Scientist: The starting design is an 85-residue minibinder against a SnoaL-like domain-containing protein from Actinomycetes.

Target: MTITADDRAAISELLAMHGHLIDAGELDRLDEVLTPDAIYDVTDLGAAPLVGVAACREAALALGEGNPLGHHVTNIVITESTPGRVFARSKGIGVNTDGTTGTVTYEDTITRSPAGWRISHRKVIARRAPLGG

Starting binder: SNPELKYSGEFLAKVLEKIVPMLKGELGTPEGRSKVRMNIEAVEIAIANYEKQWAETDDPERKEILRKLRKEYMRILKKFQDLLA

Computed backbone of the complex, before any changes:
């Protein structure tokens, strides 16, 4: 089953909105982009998965000034779609206040709900060295 | 290697400690209880990963860091389990 062009546009906007909400400090709106029980899988970064939108909000609050100044998502590729569920790969780019940047790969499961598309699982893959390192 | 990562195990333990009382207030719903069970599973995953890394390294300093992390996450696991008791 293929998704529509409107679905593709909505998914791209969803991924972009996540960064906008964090950058604006609108953490009470993260349930607009994440399911309530979403898994934010940061195990590749050496931590436990964050379970639920509340845990993601608390993590952002706890990072405080350590948060990137800007959260950017690029290179969005939908790699598989089934009824009500999409897998996407993208790049996350953090721009820090000191001018440094960080990059990760996101592997997302995105599910349809009555309120629209939401990220239900995000695996964050650290990029530590070029060419697959 | 020491990760200068934003989501270090020690950092996330502090986040999880804050989540426990938040979920305690949600136990009156099936959704709240489901969140607790999912956190139990997530913490168990972390514990298993620390145990695996402990077994894989010969560096005594790294082993001690992993032992402390595992102990911390075992304590957090009990807090989540107690919510469902």
């Amino acid at each position: 089953m293929t998704i529509t062009a409107d679905d593709r546009a909505a998914i791209s906007e969803l991924l972009a909105m996540h960064g906008h909400l964090i950058d604006a400090g609108e953490l009470d709106r993260l349930d607009e982009v994440l399911t309530p029980d979403a898994i934010y899988d940061v195990t590749d970064l050496g931590a436990a998965p964050l379970v639920g939108v509340a845990a993601c909000r608390e993590a952002a609050l706890a990072l405080g000034e350590g948060n990137p100044l800007g959260h950017h998502v690029t290179n969005i590729v939908i790699t598989e779609s089934t009824p009500g569920r999409v897998f996407a790969r993208s790049k996350g780019i953090g721009v820090n206040t000191d001018g440094t940047t960080g990059t990760v790969t996101y592997e997302d499961t995105i599910t349809r709900s009555p309120a629209g598309w939401r990220i239900s699982h995000r695996k964050v893959i650290a990029r530590r060295a070029p060419l697959g390192g | 290697s020491n990760p200068e990562l934003k989501y270090s195990g020690e950092f996330l333990a502090k986040v999880l400690e804050k989540i426990v009382p938040m979920l305690k207030g949600e136990l009156g719903t099936p959704e709240g209880r489901s969140k607790v069970r999912m956190n139990i599973e997530a913490v168990e995953i972390a514990i298993a990963n620390y145990e695996k890394q402990w077994a894989e390294t010969d560096d005594p300093e790294r082993k001690e860091i992993l032992r402390k992390l595992r102990k911390e996450y075992m304590r957090i696991l009990k807090k989540f389990q107690d919510l469902l008791a």

How does it sit?

Colleague: Every structure and binding effect here is computed, not measured. The binder's first helix lies against target Leu45, Leu50 and the helical stretch from Ala55 to Leu63. Its second helix covers target Asp37, Ile39 and loop residues Ala48, Pro49 and Val51.

Scientist: True or false: the binder mutation p.Val15Ile changes predicted binding very little.

Colleague: False; it deteriorates. Val15, in the first helix, rests against target Glu58 and Ala59. With isoleucine the binder cannot be placed reliably, which suggests little room for an extra carbon.

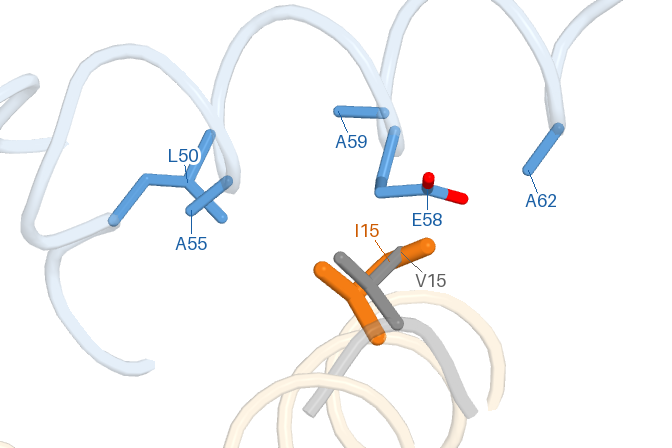
The p.Val15Ile site, with the old side chain gray, the new one orange, and target Leu50, Ala55, Glu58, Ala59 and Ala62 blue. Here and below, any dashes link polar atoms that lie close in one sampled model; the text goes by what most predictions agree on, which may be fewer bonds.

Scientist: Say whether p.Ser8Phe raises predicted binding.

Colleague: It does, and it is carried forward. The first-helix serine only grazes target Gly46 and Ala47, whereas phenylalanine meets Leu45, plausibly burying more hydrophobic surface. Binder Glu4 also gains a salt bridge to target Arg128, although binder Leu5, Lys6 and Tyr7 lose their respective contacts with target Leu45, Gly66 and Val42.

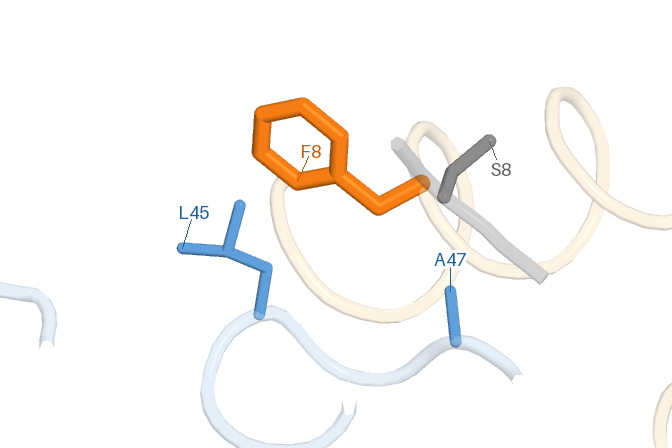
The p.Ser8Phe site with target Leu45 and Ala47.

Scientist: Does p.Ile19Val gain or lose affinity relative to the best design so far?

Colleague: It loses predicted affinity. Ile19 in the first helix spans target Ala55 and Glu58, but the shorter valine reaches only Ala55. A new contact between binder Met22 and target Ala54 apparently fails to compensate.

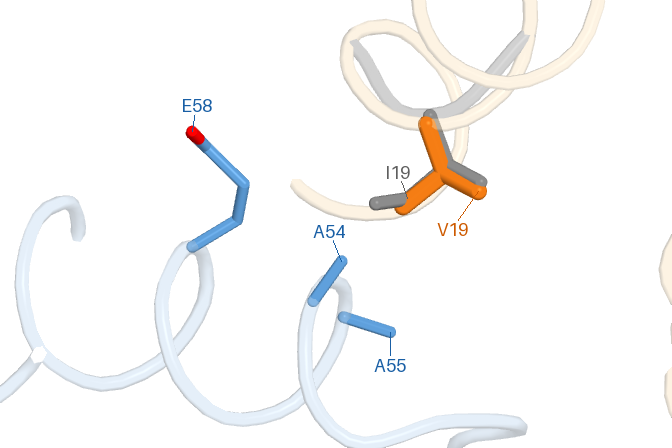
The p.Ile19Val site with target Ala54, Ala55 and Glu58.

Scientist: True or false: p.Ala46Asp makes little difference.

Colleague: False; modelled binding deteriorates sharply. Ala46 in the second helix sits against target Ala48, and the variant has no dependable placement. Aspartate probably forces both bulk and charge into a snug, nonpolar spot.

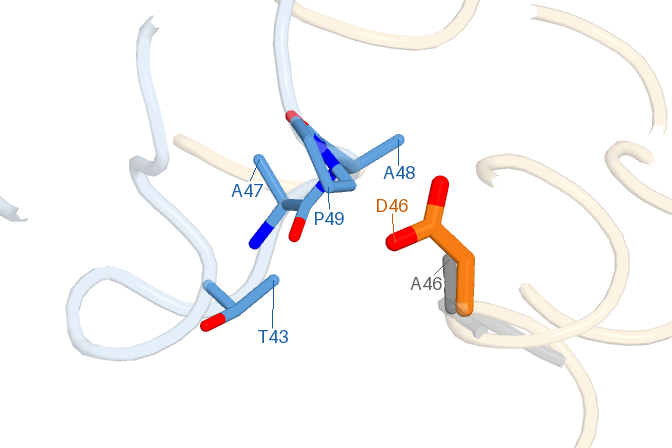
The p.Ala46Asp variant laid onto the earlier design's pose, with target Thr43, Ala47, Ala48 and Pro49.

Scientist: Does p.Met38Leu raise binding?

Colleague: It doesn't; predicted binding is about flat, so methionine stays. Either side chain reaches target Val51 from the second helix, consistent with their similar size and hydrophobicity.

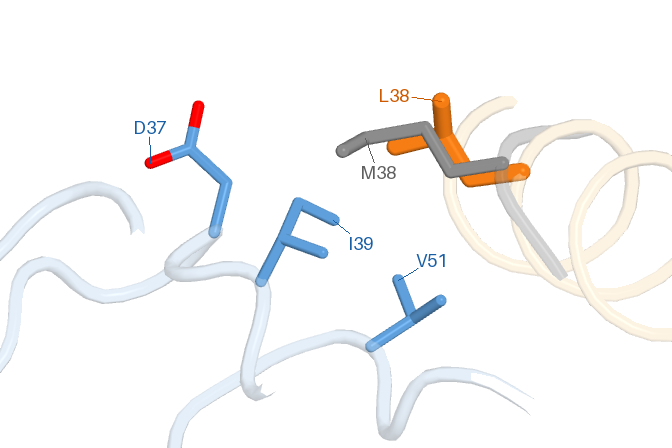
The p.Met38Leu site with target Asp37, Ile39 and Val51.

Scientist: Is affinity gained or lost with p.Tyr73Val?

Colleague: A large loss is predicted. Tyr73, in the third helix, only brushes target Ala47 and Ala48, yet valine leaves the binding mode uncertain. Such light contact explains little; perhaps the ring supports the binder's own fold.

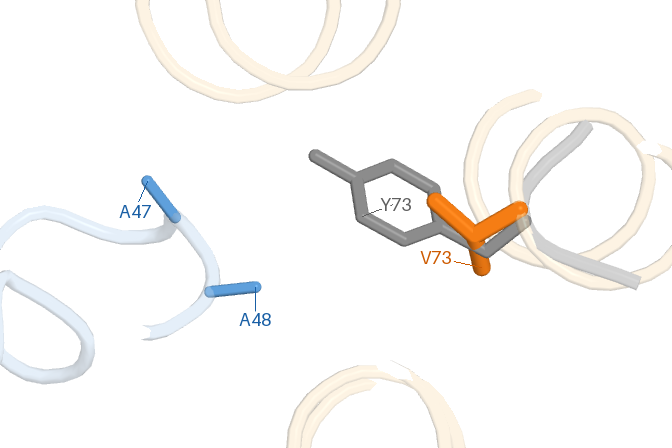
The p.Tyr73Val site with target Ala47 and Ala48.

Scientist: True or false: p.Leu5Tyr/p.Ala46Leu leaves binding much the same.

Colleague: False; computed binding falls steeply. Beforehand, first-helix Leu5 skims target Gly46, and binder Ala46 meets target Ala48. Afterwards no trustworthy arrangement emerges. Crowding at position 46 is plausible, but either mutation could be responsible.

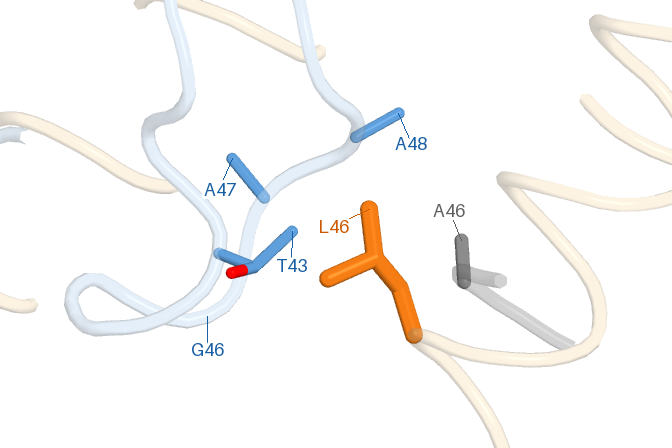
The p.Ala46Leu site with target Thr43, Gly46, Ala47 and Ala48.

Scientist: Say whether p.Met22Asn raises binding.

Colleague: It doesn't; it greatly lowers predicted binding. Met22, late in the first helix, lies against target Glu58, and the variant cannot be positioned with confidence. Short, polar asparagine is probably a poor partner for the glutamate's carbon chain.

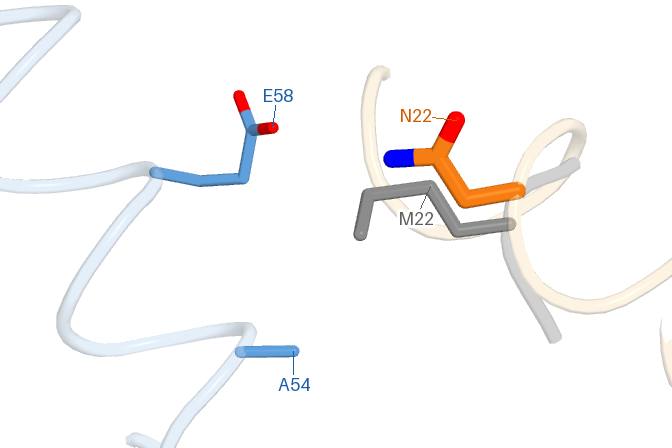
The p.Met22Asn site with target Ala54 and Glu58.

Scientist: Does p.Ala46Val gain or lose affinity?

Colleague: It loses a great deal in the prediction. Alanine's fit against target Ala48 gives way to an uncertain complex. Valine is uncharged, so size looks like the problem it shares with aspartate and leucine.

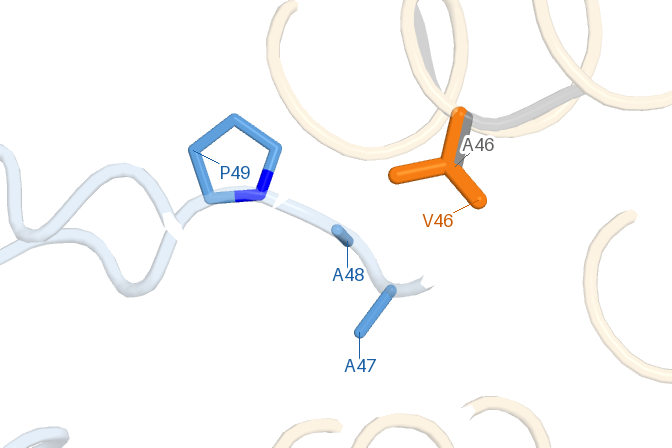
The p.Ala46Val variant laid onto the earlier design's pose, with target Ala47, Ala48 and Pro49.

Scientist: True or false: p.Lys14Tyr hardly alters binding.

Colleague: False; expected binding is far weaker. Lys14 in the first helix has no lasting target partner, yet with tyrosine the binder finds no reliable position. The contacts don't explain this.

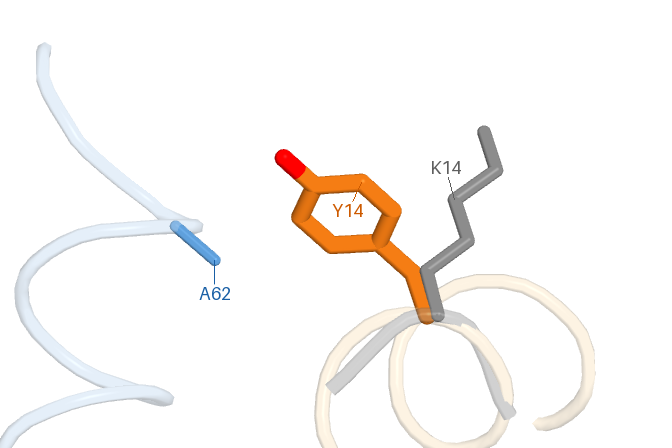
The p.Lys14Tyr site with target Ala62.

Scientist: Does p.Ser34Arg raise predicted binding?

Colleague: It does, and it joins Phe8 in the best design so far. The second-helix serine has no steady contact, while arginine forms a salt bridge with target Asp37. Its length and positive charge seem well matched to that acidic loop residue.

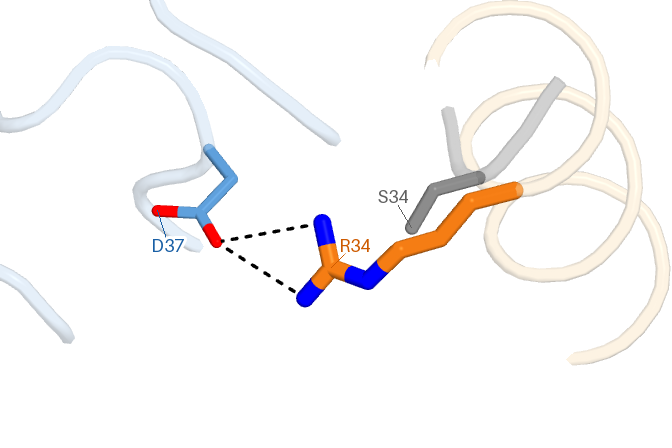
The p.Ser34Arg site with target Asp37.

Scientist: Which way does affinity move with p.Gly9His?

Colleague: Predicted affinity drops sharply. Gly9 in the first helix lightly touches target Gly46, and histidine leaves no convincing bound arrangement. The backbones probably approach too closely to admit a ring.

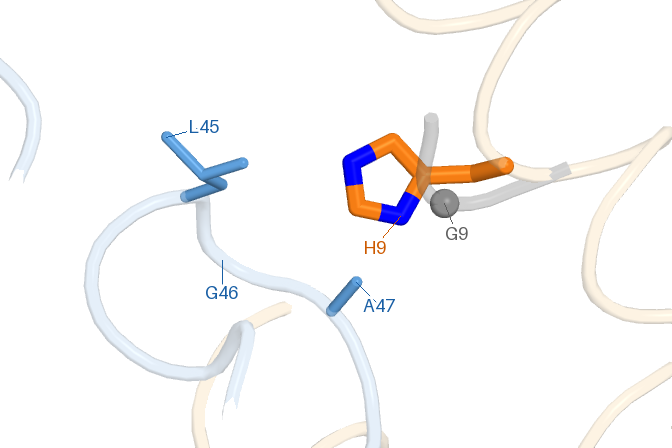
The p.Gly9His site with target Leu45, Gly46 and Ala47.

Scientist: True or false: p.Met38Val changes binding very little.

Colleague: False; modelled binding deteriorates greatly. Valine retains the contact with target Val51, but neighbouring binder Asn39 loses its own. Since leucine is tolerated, valine may be too short, or its branching near the backbone may disturb the helix.

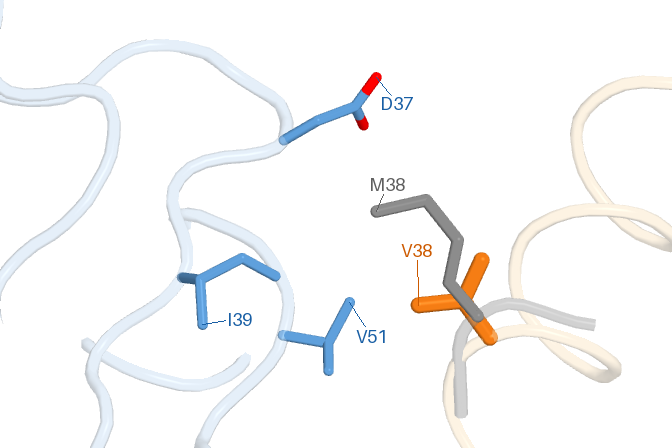
The p.Met38Val site with target Asp37, Ile39 and Val51.

Scientist: Say whether p.Lys35Met raises computed binding.

Colleague: It does, and it is kept. Lysine at this second-helix position has no consistent partner, whereas methionine settles against target Asp37 and Val51. A flexible, uncharged chain plausibly extends the hydrophobic patch around binder Met38.

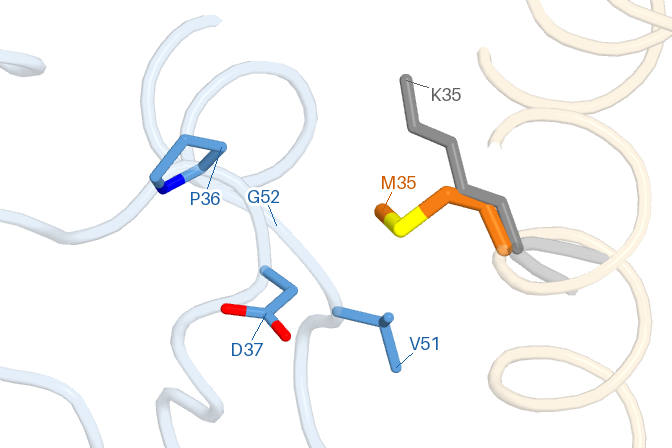
The p.Lys35Met site with target Pro36, Asp37, Val51 and Gly52.

Scientist: Does p.Phe11Ile/p.Leu12Gly gain or lose affinity?

Colleague: It gains predicted affinity, and both first-helix mutations are carried forward. Ile11 keeps target Ala62 and Leu63 but gives up Ala59. Leu12 contacts target Ala47 and Leu50, while glycine merely grazes Ala47. Binder Tyr7, Val15 and Lys18 pick up target Leu63, Ala55 and Glu58 respectively, and binder Ile19 loses Glu58. Smaller side chains may let the helix seat better, but neither mutation can be credited alone.

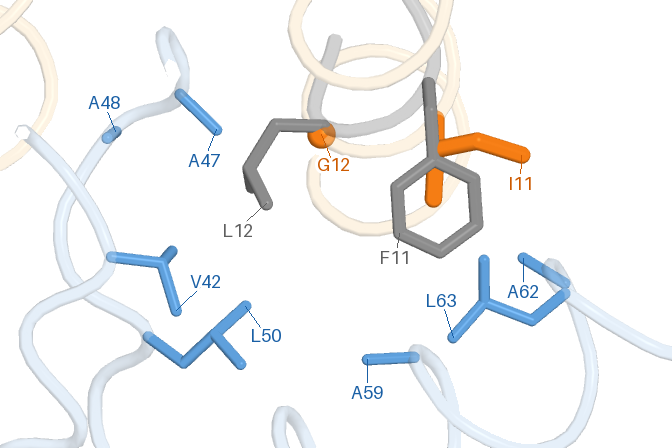
The p.Phe11Ile/p.Leu12Gly sites with target Val42, Ala47, Ala48, Leu50, Ala59, Ala62 and Leu63.

Scientist: True or false: compared with the best design so far, p.Leu16Met/p.Tyr50Glu changes little.

Colleague: False; predicted binding weakens. In the first helix, Leu16 brushes target Ala48, and methionine adds only a faint touch on Pro49. In the second, Tyr50 covers target Gly46 and hydrogen-bonds to its backbone, while glutamate holds no steady contact. That loss is the likelier cause, though it isn't isolated.

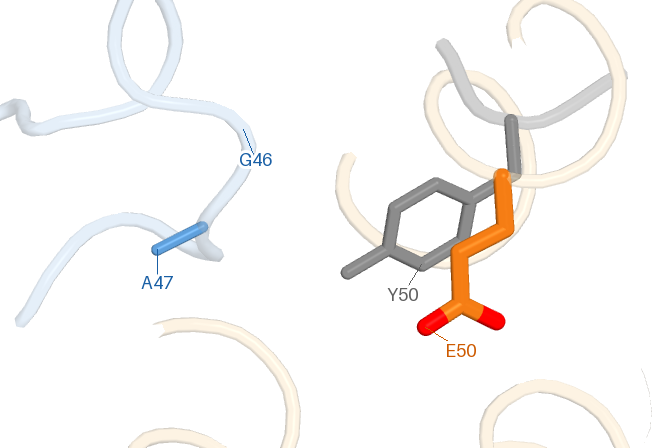
The p.Tyr50Glu site with target Gly46 and Ala47.

Scientist: Does p.Ile19Met/p.Met38Leu raise binding?

Colleague: It doesn't; expected binding is roughly level, and neither is kept. Both residues at position 19 contact target Ala54 and Ala55. Met38 by now reaches target Asp37, Ile39 and Val51, and leucine retains only Val51. These hydrophobic swaps seem to preserve enough of the fit.

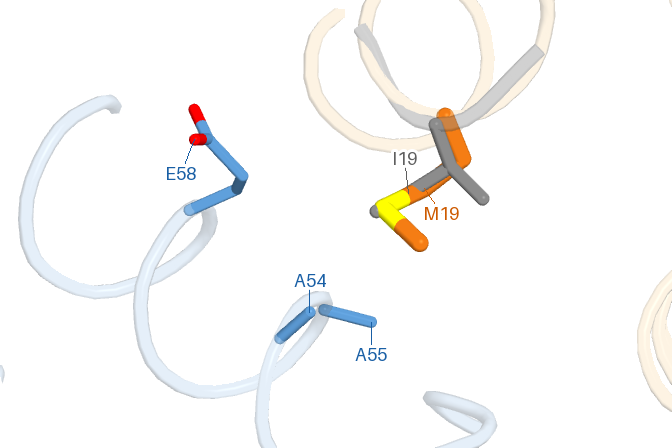
The p.Ile19Met site with target Ala54, Ala55 and Glu58.

Scientist: Is affinity gained or lost with p.Leu16Arg/p.Ile45Tyr?

Colleague: A loss is predicted, despite added contacts. Where leucine only skims target Ala48, Arg16 hydrogen-bonds to the backbone of Ala48 and Pro49 and lies against Ala48 and Leu50. In the second helix, Tyr45 keeps target Pro49 and adds Thr43. Binder Leu5 and Tyr73 also close on target Gly46 and Ala48 respectively. The contacts don't explain the decline, though partly burying arginine's charge could be costly.

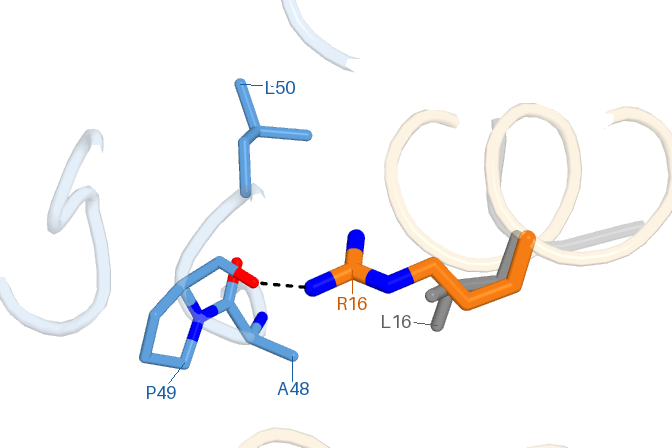
The p.Leu16Arg site with target Ala48, Pro49 and Leu50.

Scientist: Which variant is best overall?

Colleague: The one carrying p.Ser8Phe/p.Phe11Ile/p.Leu12Gly/p.Ser34Arg/p.Lys35Met. It is predicted to bind far better than the start, with a confidently modelled interface.

Its sequence: SNPELKYFGEIGAKVLEKIVPMLKGELGTPEGRRMVRMNIEAVEIAIANYEKQWAETDDPERKEILRKLRKEYMRILKKFQDLLA

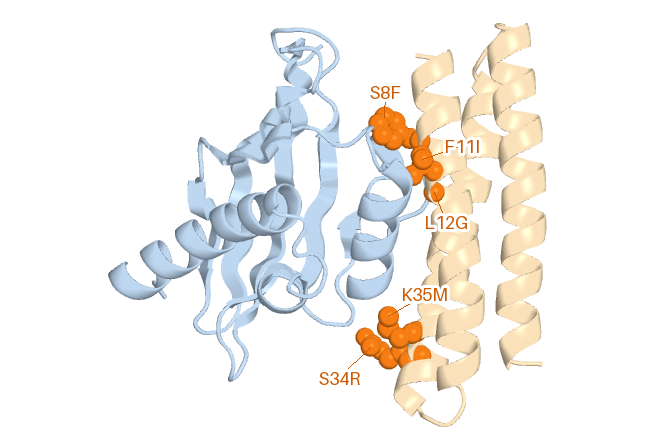
The final complex, with the target pale blue, the binder pale orange and side chains that differ from the start as orange spheres.

Scientist: What does this target want from a binder?

Colleague: The predictions favor a largely hydrophobic face across two helices. On the first, aromatic Tyr7 and Phe8 cover target Leu63 and Leu45, while Ile11, Val15, Lys18, Ile19 and Met22 line the target helix from Ala54 to Leu63. On the second, they favor Met35 and methionine or leucine at 38, alongside Asn39, against target Val51, with Ala42 and Ile45 on target Pro49. Polar contacts flank this patch: positive Arg34 pairs with target Asp37, and Tyr50 bonds to the backbone of target Gly46.

They also favor keeping the binder small at Gly9 and Ala46, and pairing Gly12 with Ile11. They disfavor enlarging Val15, shortening positions 19, 38 or 73 to valine, and placing asparagine at 22 or tyrosine at 14. Additional contacts alone do not ensure better predicted binding.